# Exploring substitutions in a minibinder against a NERD domain-containing protein

The target is a NERD domain-containing protein.

Target sequence: MPVDGFVVDIVRGDLLIEIQTGNFSSIKHKLRTLTEEHPVRLVYPVARNKWLVKLPRDGEGDPRRRKSPKHGTCAHLFDELVSLPRLLNRANFTVEVLLIHEEEVRRYVGNRAWRRRGWATEERRLLEVVDRRLFASPADLACLIPADLAEPFTTADLADAIGEQRRLAQKMAYCLRKMHVLTPVDKRGNAILYVRRQT

Starting binder: MSEFVAKVPVSESTLRLVDGKVRRFEGEELTVRGRRYRFTPIVRREGDELVVTIIAETEDKRILDALFIAVFIPRELEELLRR

Here is the predicted structure of the unmutated complex.
């Protein structure tokens, strides 16, 4: 049954649960509308470890399994959250990151999957949930900044402190500023200096 | 009918709710993507983790994943185990 004109992944009592592995921009309107009248939890599965399984091309032989170099973290939420950073200012919107181990099974389909050299995803298998983290407010997200990171700090300082790429730290700072939990206070050359905002 | 199995780390207090037994919860239902699904969560302890099995009348992996996630939500898992 639709809720406010939308099909929702899971309806559990009053709580609406949406599961998204990416492309948060595509559901921005849906989430804004649903949170007007309903508690909404956005579940974001992130592969801490991922294995790729290629099925035999002609059905002969054994599948080949290889570990992807991809190592997702809770901070990777900010890759998607840049599309809707202010939504967490709403009390009835929460985000839950699930750190998982997954397998992606691929089958050769030739020209139909040109961009992936002929391999198409046949199945994604959830092997294990290794951790979960609920972010019910901007303050919860700000806890991803290490407490011992000295203020003021740049996004370069942040990236080093959390062991992530500069680009992710930039998205993180952007989101946290839009949520009013970081404040730009100065510059060091061309780099903006931030402090945590008291709330 | 299809089966989904995954391990989940949980608190010590939650582990104790399953200690020494396999817990089976027949007759559970949830609405997933506008349709009601009947399913049976089966929960057992392995060390510091729970092994959660979802048996449901669907072959759709997306639906099985959603049912598992709904059960794995910490408050809901604890409520299920306290029955």
């Amino acid at each position: 049954m639709p809720v406010d004109g939308f099909v929702v992944d899971i309806v559990r009592g009053d709580l609406l649960i949406e599961i998204q592995t990416g492309n948060f921009s595509s559901i921005k309107h849906k989430l804004r509308t649903l949170t007007e009248e309903h508690p909404v939890r956005l579940v974001y599965p992130v592969a801490r470890n991922k294995w790729l399984v290629k099925l035999p091309r002609d059905g002969e032989g054994d599948p080949r399994r290889r570990k992807s170099p991809k190592h997702g973290t809770c901070a990777h939420l900010f890759d998607e959250l840049v599309s809707l950073p202010r939504l967490l200012n709403r009390a009835n919107f929460t985000v839950e990151v699930l750190l998982i181990h997954e397998e992606e099974v691929r089958r050769y389909v030739g020209n139909r999957a040109w961009r992936r050299r002929g391999w198409a995803t046949e199945e994604r298998r959830l092997l294990e949930v290794v951790d979960r983290r609920l972010f019910a407010s901007p303050a919860d997200l700000a806890c991803l900044i290490p407490a011992d990171l000295a203020e003021p700090f740049t996004t370069a300082d942040l990236a080093d402190a959390i062991g992530e790429q500069r680009r992710l730290a930039q998205k993180m700072a952007y989101c946290l500023r839009k949520m009013h939990v970081l404040t730009p206070v100065d510059k060091r050359g061309n780099a903006i200096l931030y402090v945590r905002r008291q709330t | 009918m299809s089966e989904f199995v995954a391990k989940v780390p949980v608190s010590e207090s939650t582990l104790r709710l399953v200690d020494g037994k396999v817990r089976r919860f027949e007759g559970e239902e949830l609405t997933v993507r506008g349709r009601r699904y009947r399913f049976t969560p089966i929960v057992r302890r392995e060390g510091d983790e729970l092994v959660v099995t979802i048996i449901a009348e669907t072959e759709d992996k997306r639906i099985l994943d959603a049912l598992f996630i709904a059960v794995f939500i910490p408050r809901e898992l604890e409520e299920l185990l306290r029955r």

The structures and outcomes below are all computed predictions, untested by experiment.

## I69L/F72M

Problem: Is the interaction with the target likely to be reinforced by I69L/F72M in the binder's second helix?

Solution: No, it is predicted to weaken. Originally, I69 rests against target I19, V43 and L98, while F72 meets target V129 and R132. The variant cannot be placed reliably, and neither substitution can be blamed alone. The starting binder remains the template, the best design so far.

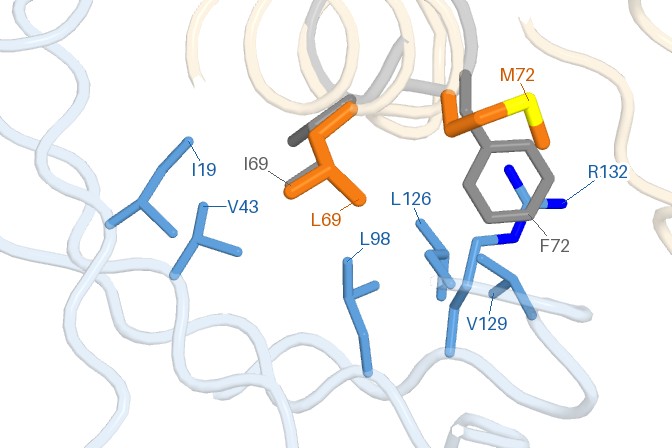
I69L/F72M near target I19, V43, L98, V129 and R132, with old side chains gray, new ones orange and target residues blue. Here and below, any dashes link polar atoms that lie close in one sampled model; some don't hold up in repeat predictions, and the text doesn't count them.

## A70W

Problem: What does A70W do to the binder's affinity?

Solution: It lowers predicted affinity and is dropped. A70, in the second helix, touches target I10 and makes a backbone hydrogen bond to target R12. Tryptophan yields no dependable structure of the complex, perhaps because its large ring cannot fit where the chains approach so closely.

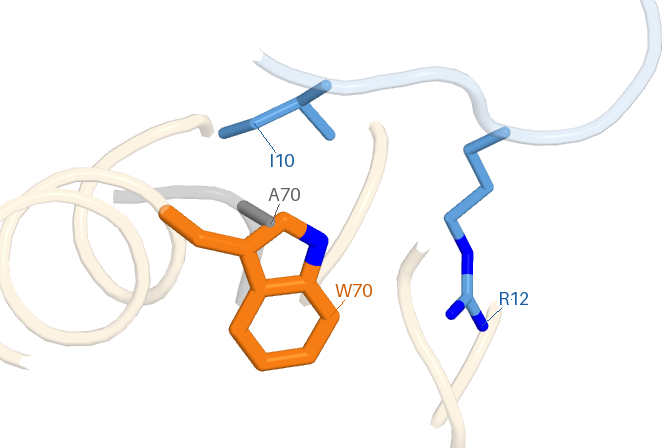
A70W beside target I10 and R12.

## F4W

Problem: Does F4W damage the interface?

Solution: No, binding is predicted to hold. F4, on the binder's first strand, leans on target L126, which tryptophan only grazes. Binder R75 also approaches the like-charged target R41. The larger ring offers no apparent advantage, so the template keeps F4.

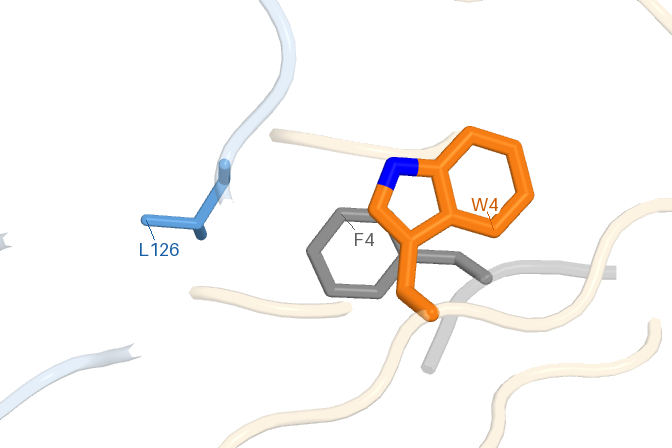
F4W beside target L126.

## A6I/F68I

Problem: Is A6I/F68I likely to strengthen the interaction?

Solution: No, modelled binding stays about the same. On the first strand, A6 only brushes target L127 and E128, whereas I6 settles against target V129. In the second helix, F68 covers target L126 and V129, but I68 hardly reaches L126. A gain and a loss may cancel, and neither substitution is kept.

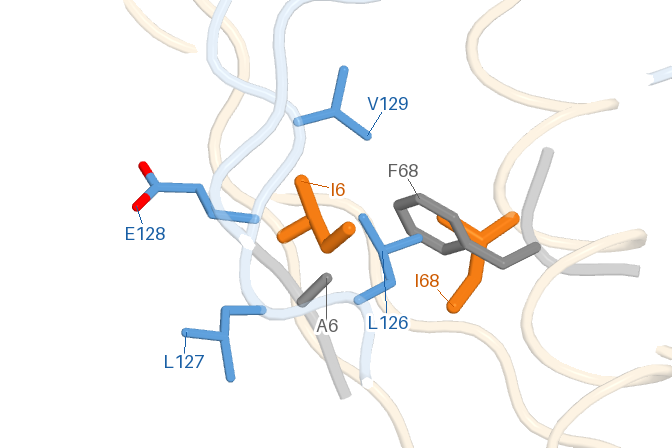
A6I/F68I with target L126, L127, E128 and V129.

## K7V

Problem: How does K7V affect affinity?

Solution: Predicted affinity holds steady. Either residue at this first-strand position makes only glancing contact with target E128 and V129, which may explain the indifference. Binder E76 switches its salt bridge from target R12 to R41. The template is unchanged.

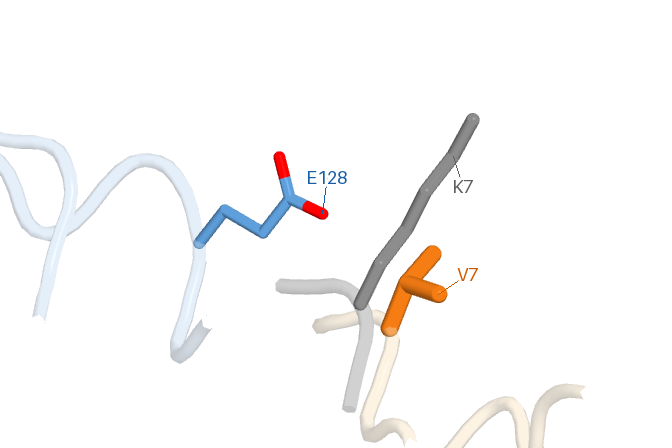
K7V near target E128.

## V32M

Problem: Does V32M harm the interface?

Solution: Yes, binding is expected to suffer, so V32 stays. It lightly touches target V8 and D9 from the second strand, between binder T31 and R33, which both hydrogen-bond to the target's backbone. Methionine favors strands less than valine and might disturb this pairing, but without a reliable placement the cause is uncertain.

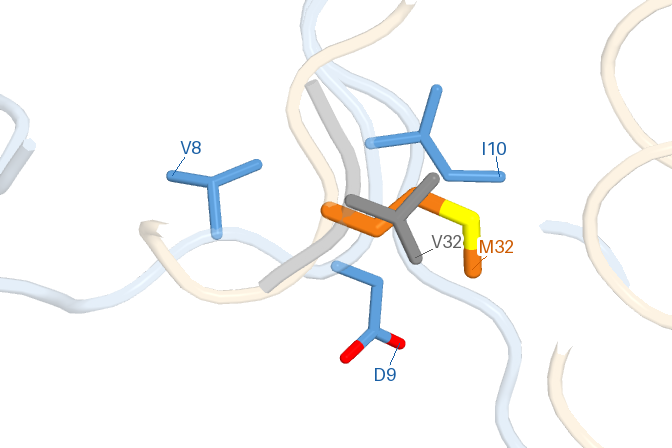
V32M with target V8, D9 and I10.

## A70G

Problem: Is the interaction likely to be reinforced by A70G?

Solution: Yes, predicted binding improves, and A70G enters the template. Glycine gives up alanine's contact with target I10 but keeps the backbone hydrogen bond to target R12, while binder P9 gains contact with target V129. Glycine ranks above alanine, and alanine above tryptophan, suggesting that this face of the helix has little room for a side chain.

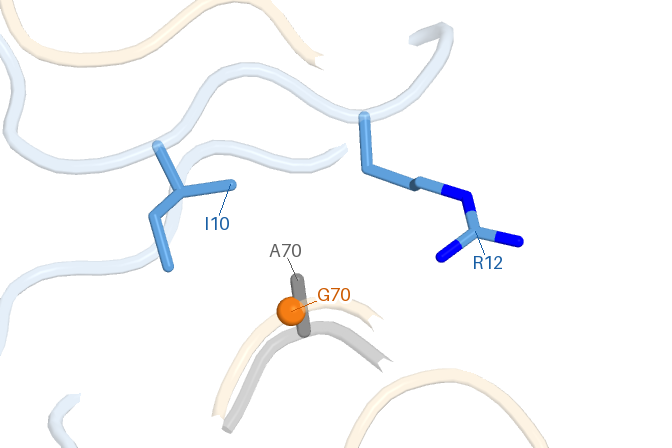
A70G beside target I10 and R12.

## V5E/D65E

Problem: What does V5E/D65E do to affinity?

Solution: It raises predicted affinity, and both substitutions are carried forward. Position 5, on the first strand, has no consistent target contact before or after. D65 in the second helix has none either, but E65, one methylene longer, lies against target L126 and hydrogen-bonds to its backbone. That points toward position 65, although this design cannot separate the two.

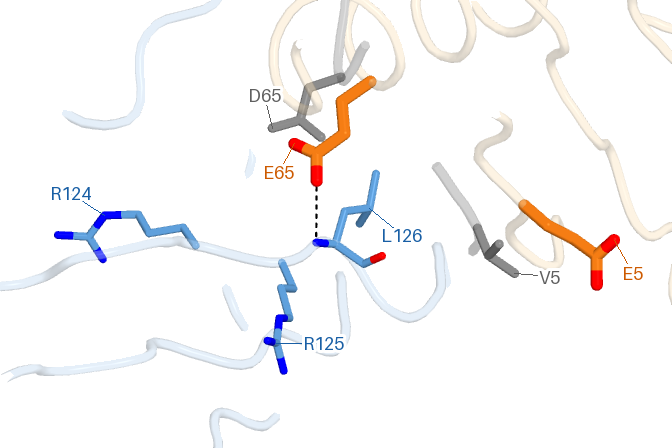
V5E/D65E with target R124, R125 and L126.

## I73T

Problem: Does I73T damage the interface?

Solution: Yes, modelled binding suffers, and the template keeps I73. In the loop after the second helix, isoleucine only skims target R41, V43, E96 and R132. Threonine hydrogen-bonds to target R41, binder E76 gains a salt bridge to that arginine, and binder I69 gains contact with target V43 and L98. However, binder K7 and F68 lose their packing against target E128 and L126, respectively, which may outweigh the gains.

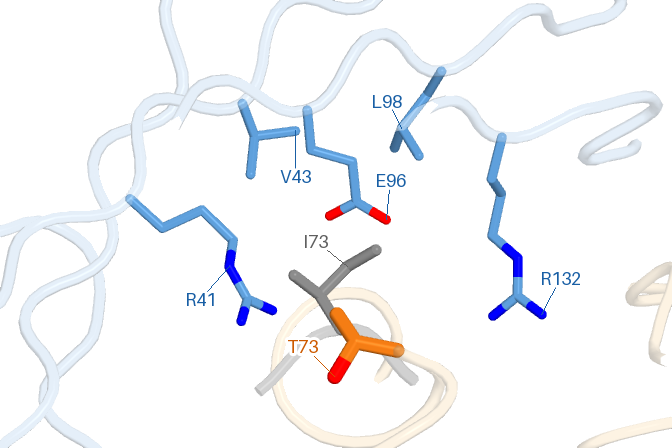
I73T among target R41, V43, E96, L98 and R132.

## F72V

Problem: Is F72V likely to reinforce the interaction?

Solution: Yes, binding is predicted to strengthen, and F72V joins the template. Valine surrenders the ring's packing against target L98, V129 and R132 but retains the backbone hydrogen bond to R132. Binder V8 and P9 now engage that arginine and binder I69 reaches target L98, though binder K7 loses contact with target E128. The smaller side chain may let its neighbors settle closer.

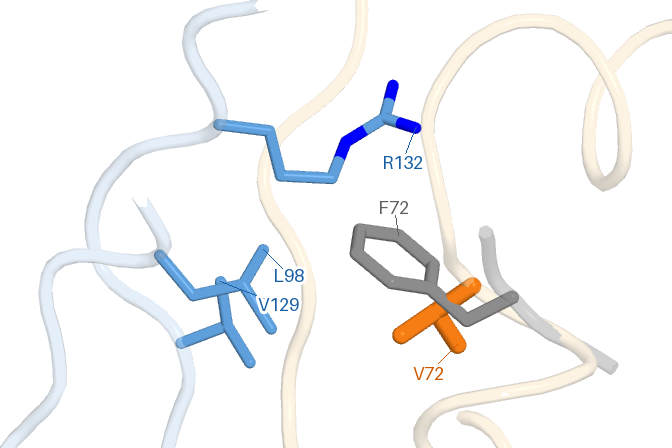
F72V with target L98, V129 and R132.

## E65Y

Problem: What happens to affinity with E65Y?

Solution: Predicted affinity falls, so E65 stays. Tyrosine lies against target I19 and L126, and binder I69 adds contacts with target I10 and V43, but glutamate's hydrogen bond to the L126 backbone disappears. Extra packing seems a poor exchange for that well-placed polar contact.

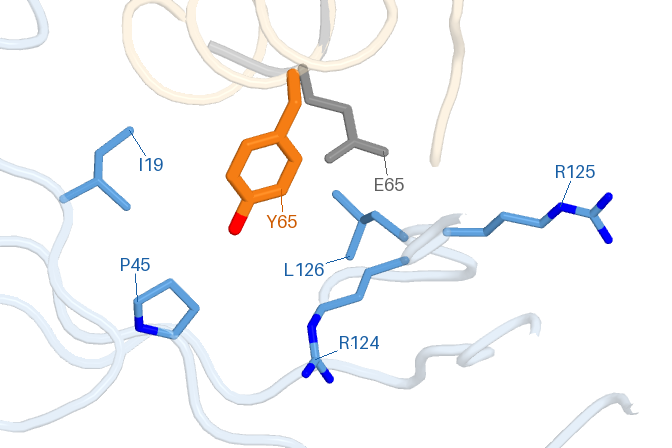
E65Y among target I19, P45, R124, R125 and L126.

## I73T alongside V72

Problem: Does I73T harm the interface now that the template carries V72?

Solution: No, it is predicted to benefit binding, and it is kept. Here isoleucine contacts target I17 and E96, while threonine's hydroxyl can serve as both donor and acceptor, hydrogen-bonding to target R41 and E96. Binder I69 gains target V43 and L126, and binder E76 moves its salt bridge from target R12 to R41, though binder P9 loses its bond to target R132.

Only F72V separates this design from the earlier I73T variant. Removing the neighboring ring may let threonine reach both charged partners.

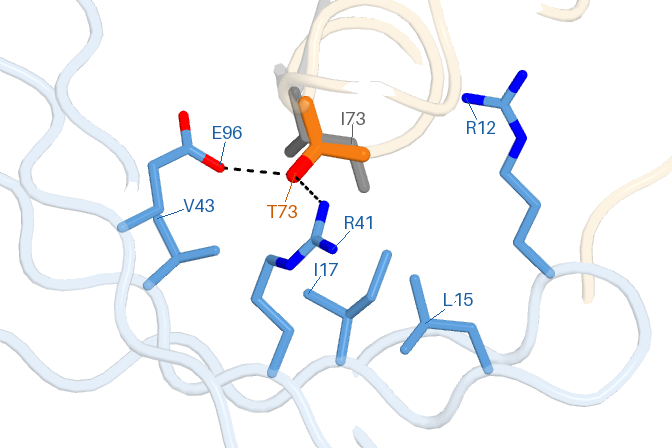
I73T with target R12, L15, I17, R41, V43 and E96.

## V72Y

Problem: Is the interaction likely to be strengthened by V72Y?

Solution: No, predicted binding is far worse, and V72 stays. Tyrosine restores aromatic contact with target L98, V129 and R132 but loses the backbone hydrogen bond to R132. Binder V8, I69 and V71 also lose their links to target R132, L126 and R12, respectively. The bulky ring plausibly props the surfaces apart, and its hydroxyl may make it harder to accommodate than phenylalanine.

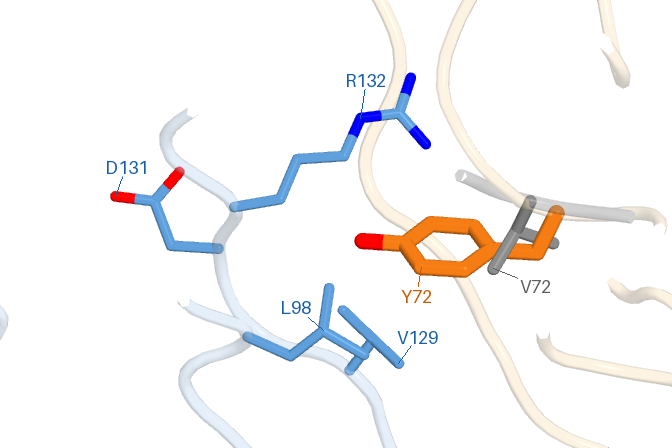
V72Y with target L98, V129, D131 and R132.

## E65D

Problem: What does E65D do to affinity?

Solution: It lowers computed affinity and is not kept. Aspartate loses the hydrogen bond to target L126 and scarcely contacts that residue, while binder I69 also loses its packing there. With the charge preserved and binder E5 still present, this reversal suggests that reach matters at position 65.

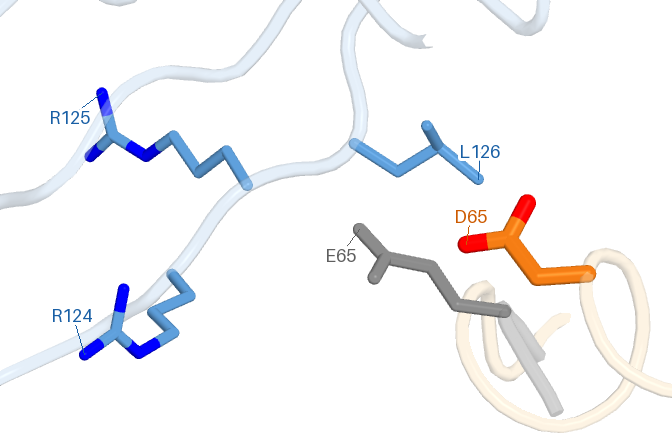
E65D near target R124, R125 and L126.

## E65Q

Problem: Would E65Q damage the interface?

Solution: No, binding is expected to hold. Glutamine matches glutamate's length and hydrogen-bonds to the backbone of target R124 as well as L126, while binder P9 regains its bond to target R132. A negative charge appears unnecessary if the side chain can still bond to this strand. With no clear gain, the template keeps E65.

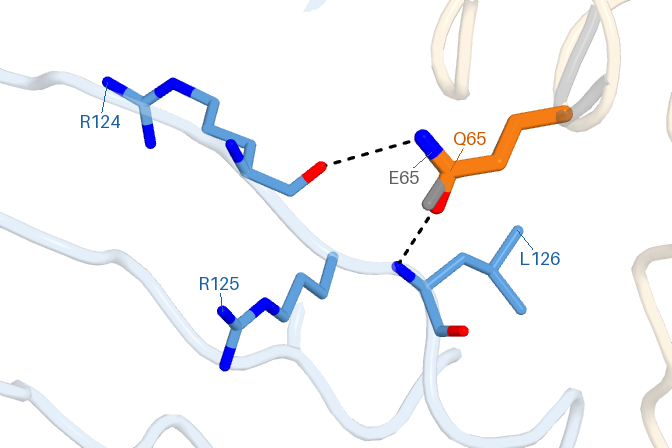
E65Q near target R124, R125 and L126.

## R75E/L80V

Problem: Is R75E/L80V likely to reinforce the interaction?

Solution: No, it is predicted to undermine it, and both substitutions are dropped. Binder loop residue R75 rests on target L134, whereas glutamate only brushes target L134 and R41. Position 80, in the third helix, grazes target R12 either way. Binder E76 gains a salt bridge to target R12, but binder E78 loses one to target R132 and binder F68 loses packing with target L126. Neither substitution's share is isolated.

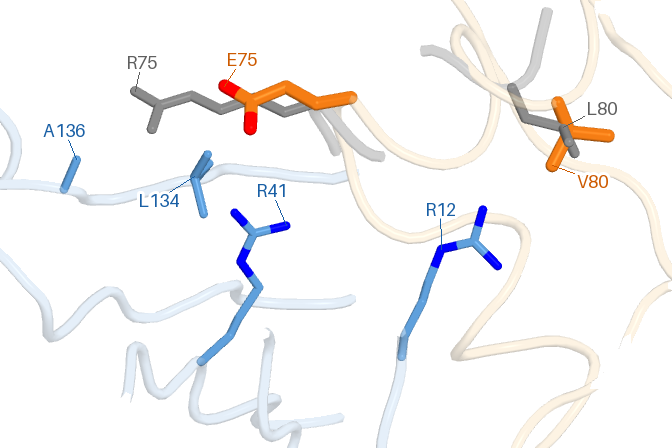
R75E/L80V with target R12, R41, L134 and A136.

## V5E/D65E/A70G/F72V/I73T together

The best design overall carries these five substitutions and is predicted to bind far better than the start, with a confidently modelled interface.

Final binder: MSEFEAKVPVSESTLRLVDGKVRRFEGEELTVRGRRYRFTPIVRREGDELVVTIIAETEDKRILEALFIGVVTPRELEELLRR

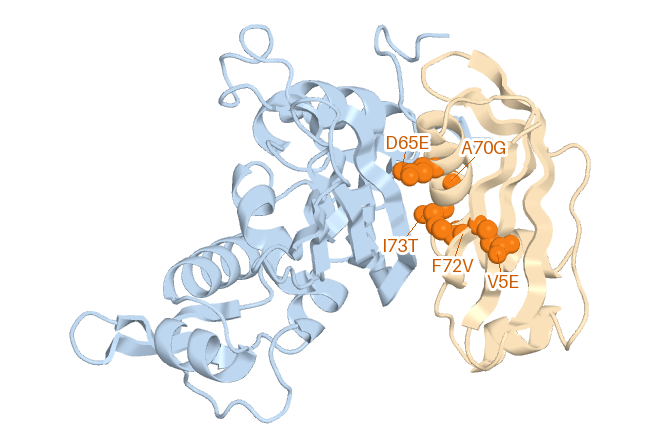
The whole final complex, with the target pale blue, the binder pale orange and side chains that differ from the start as orange spheres.

## What this target wants from a binder

The predictions favor a helix seated close against the target's hydrophobic strands. Binder I69 contacts target I19, V43, L98 and L126, supported by binder F4 and F68 on target L126 and binder A66 on target I10. On either side, binder T31 and R33 pair with the backbone of target V8, D9 and V11, and binder K7 with that of target V129.

Along the binder's helix, they favor glycine at 70 and a compact valine at 72, whose backbones bond to target R12 and R132. Position 65 does best with glutamate or glutamine, long enough to hydrogen-bond to the target L126 backbone. Threonine at 73 suits target R41 and E96, provided valine has replaced the ring at 72. Beyond it, binder R75 covers target L134, while binder E76 and E78 form salt bridges with target R41 and R132.

The predictions disfavor aromatic rings at binder positions 70 and 72, aspartate or tyrosine at 65, methionine at 32, and the pairs I69L/F72M and R75E/L80V. On this surface, they reward close fit and well-placed hydrogen bonds over added bulk.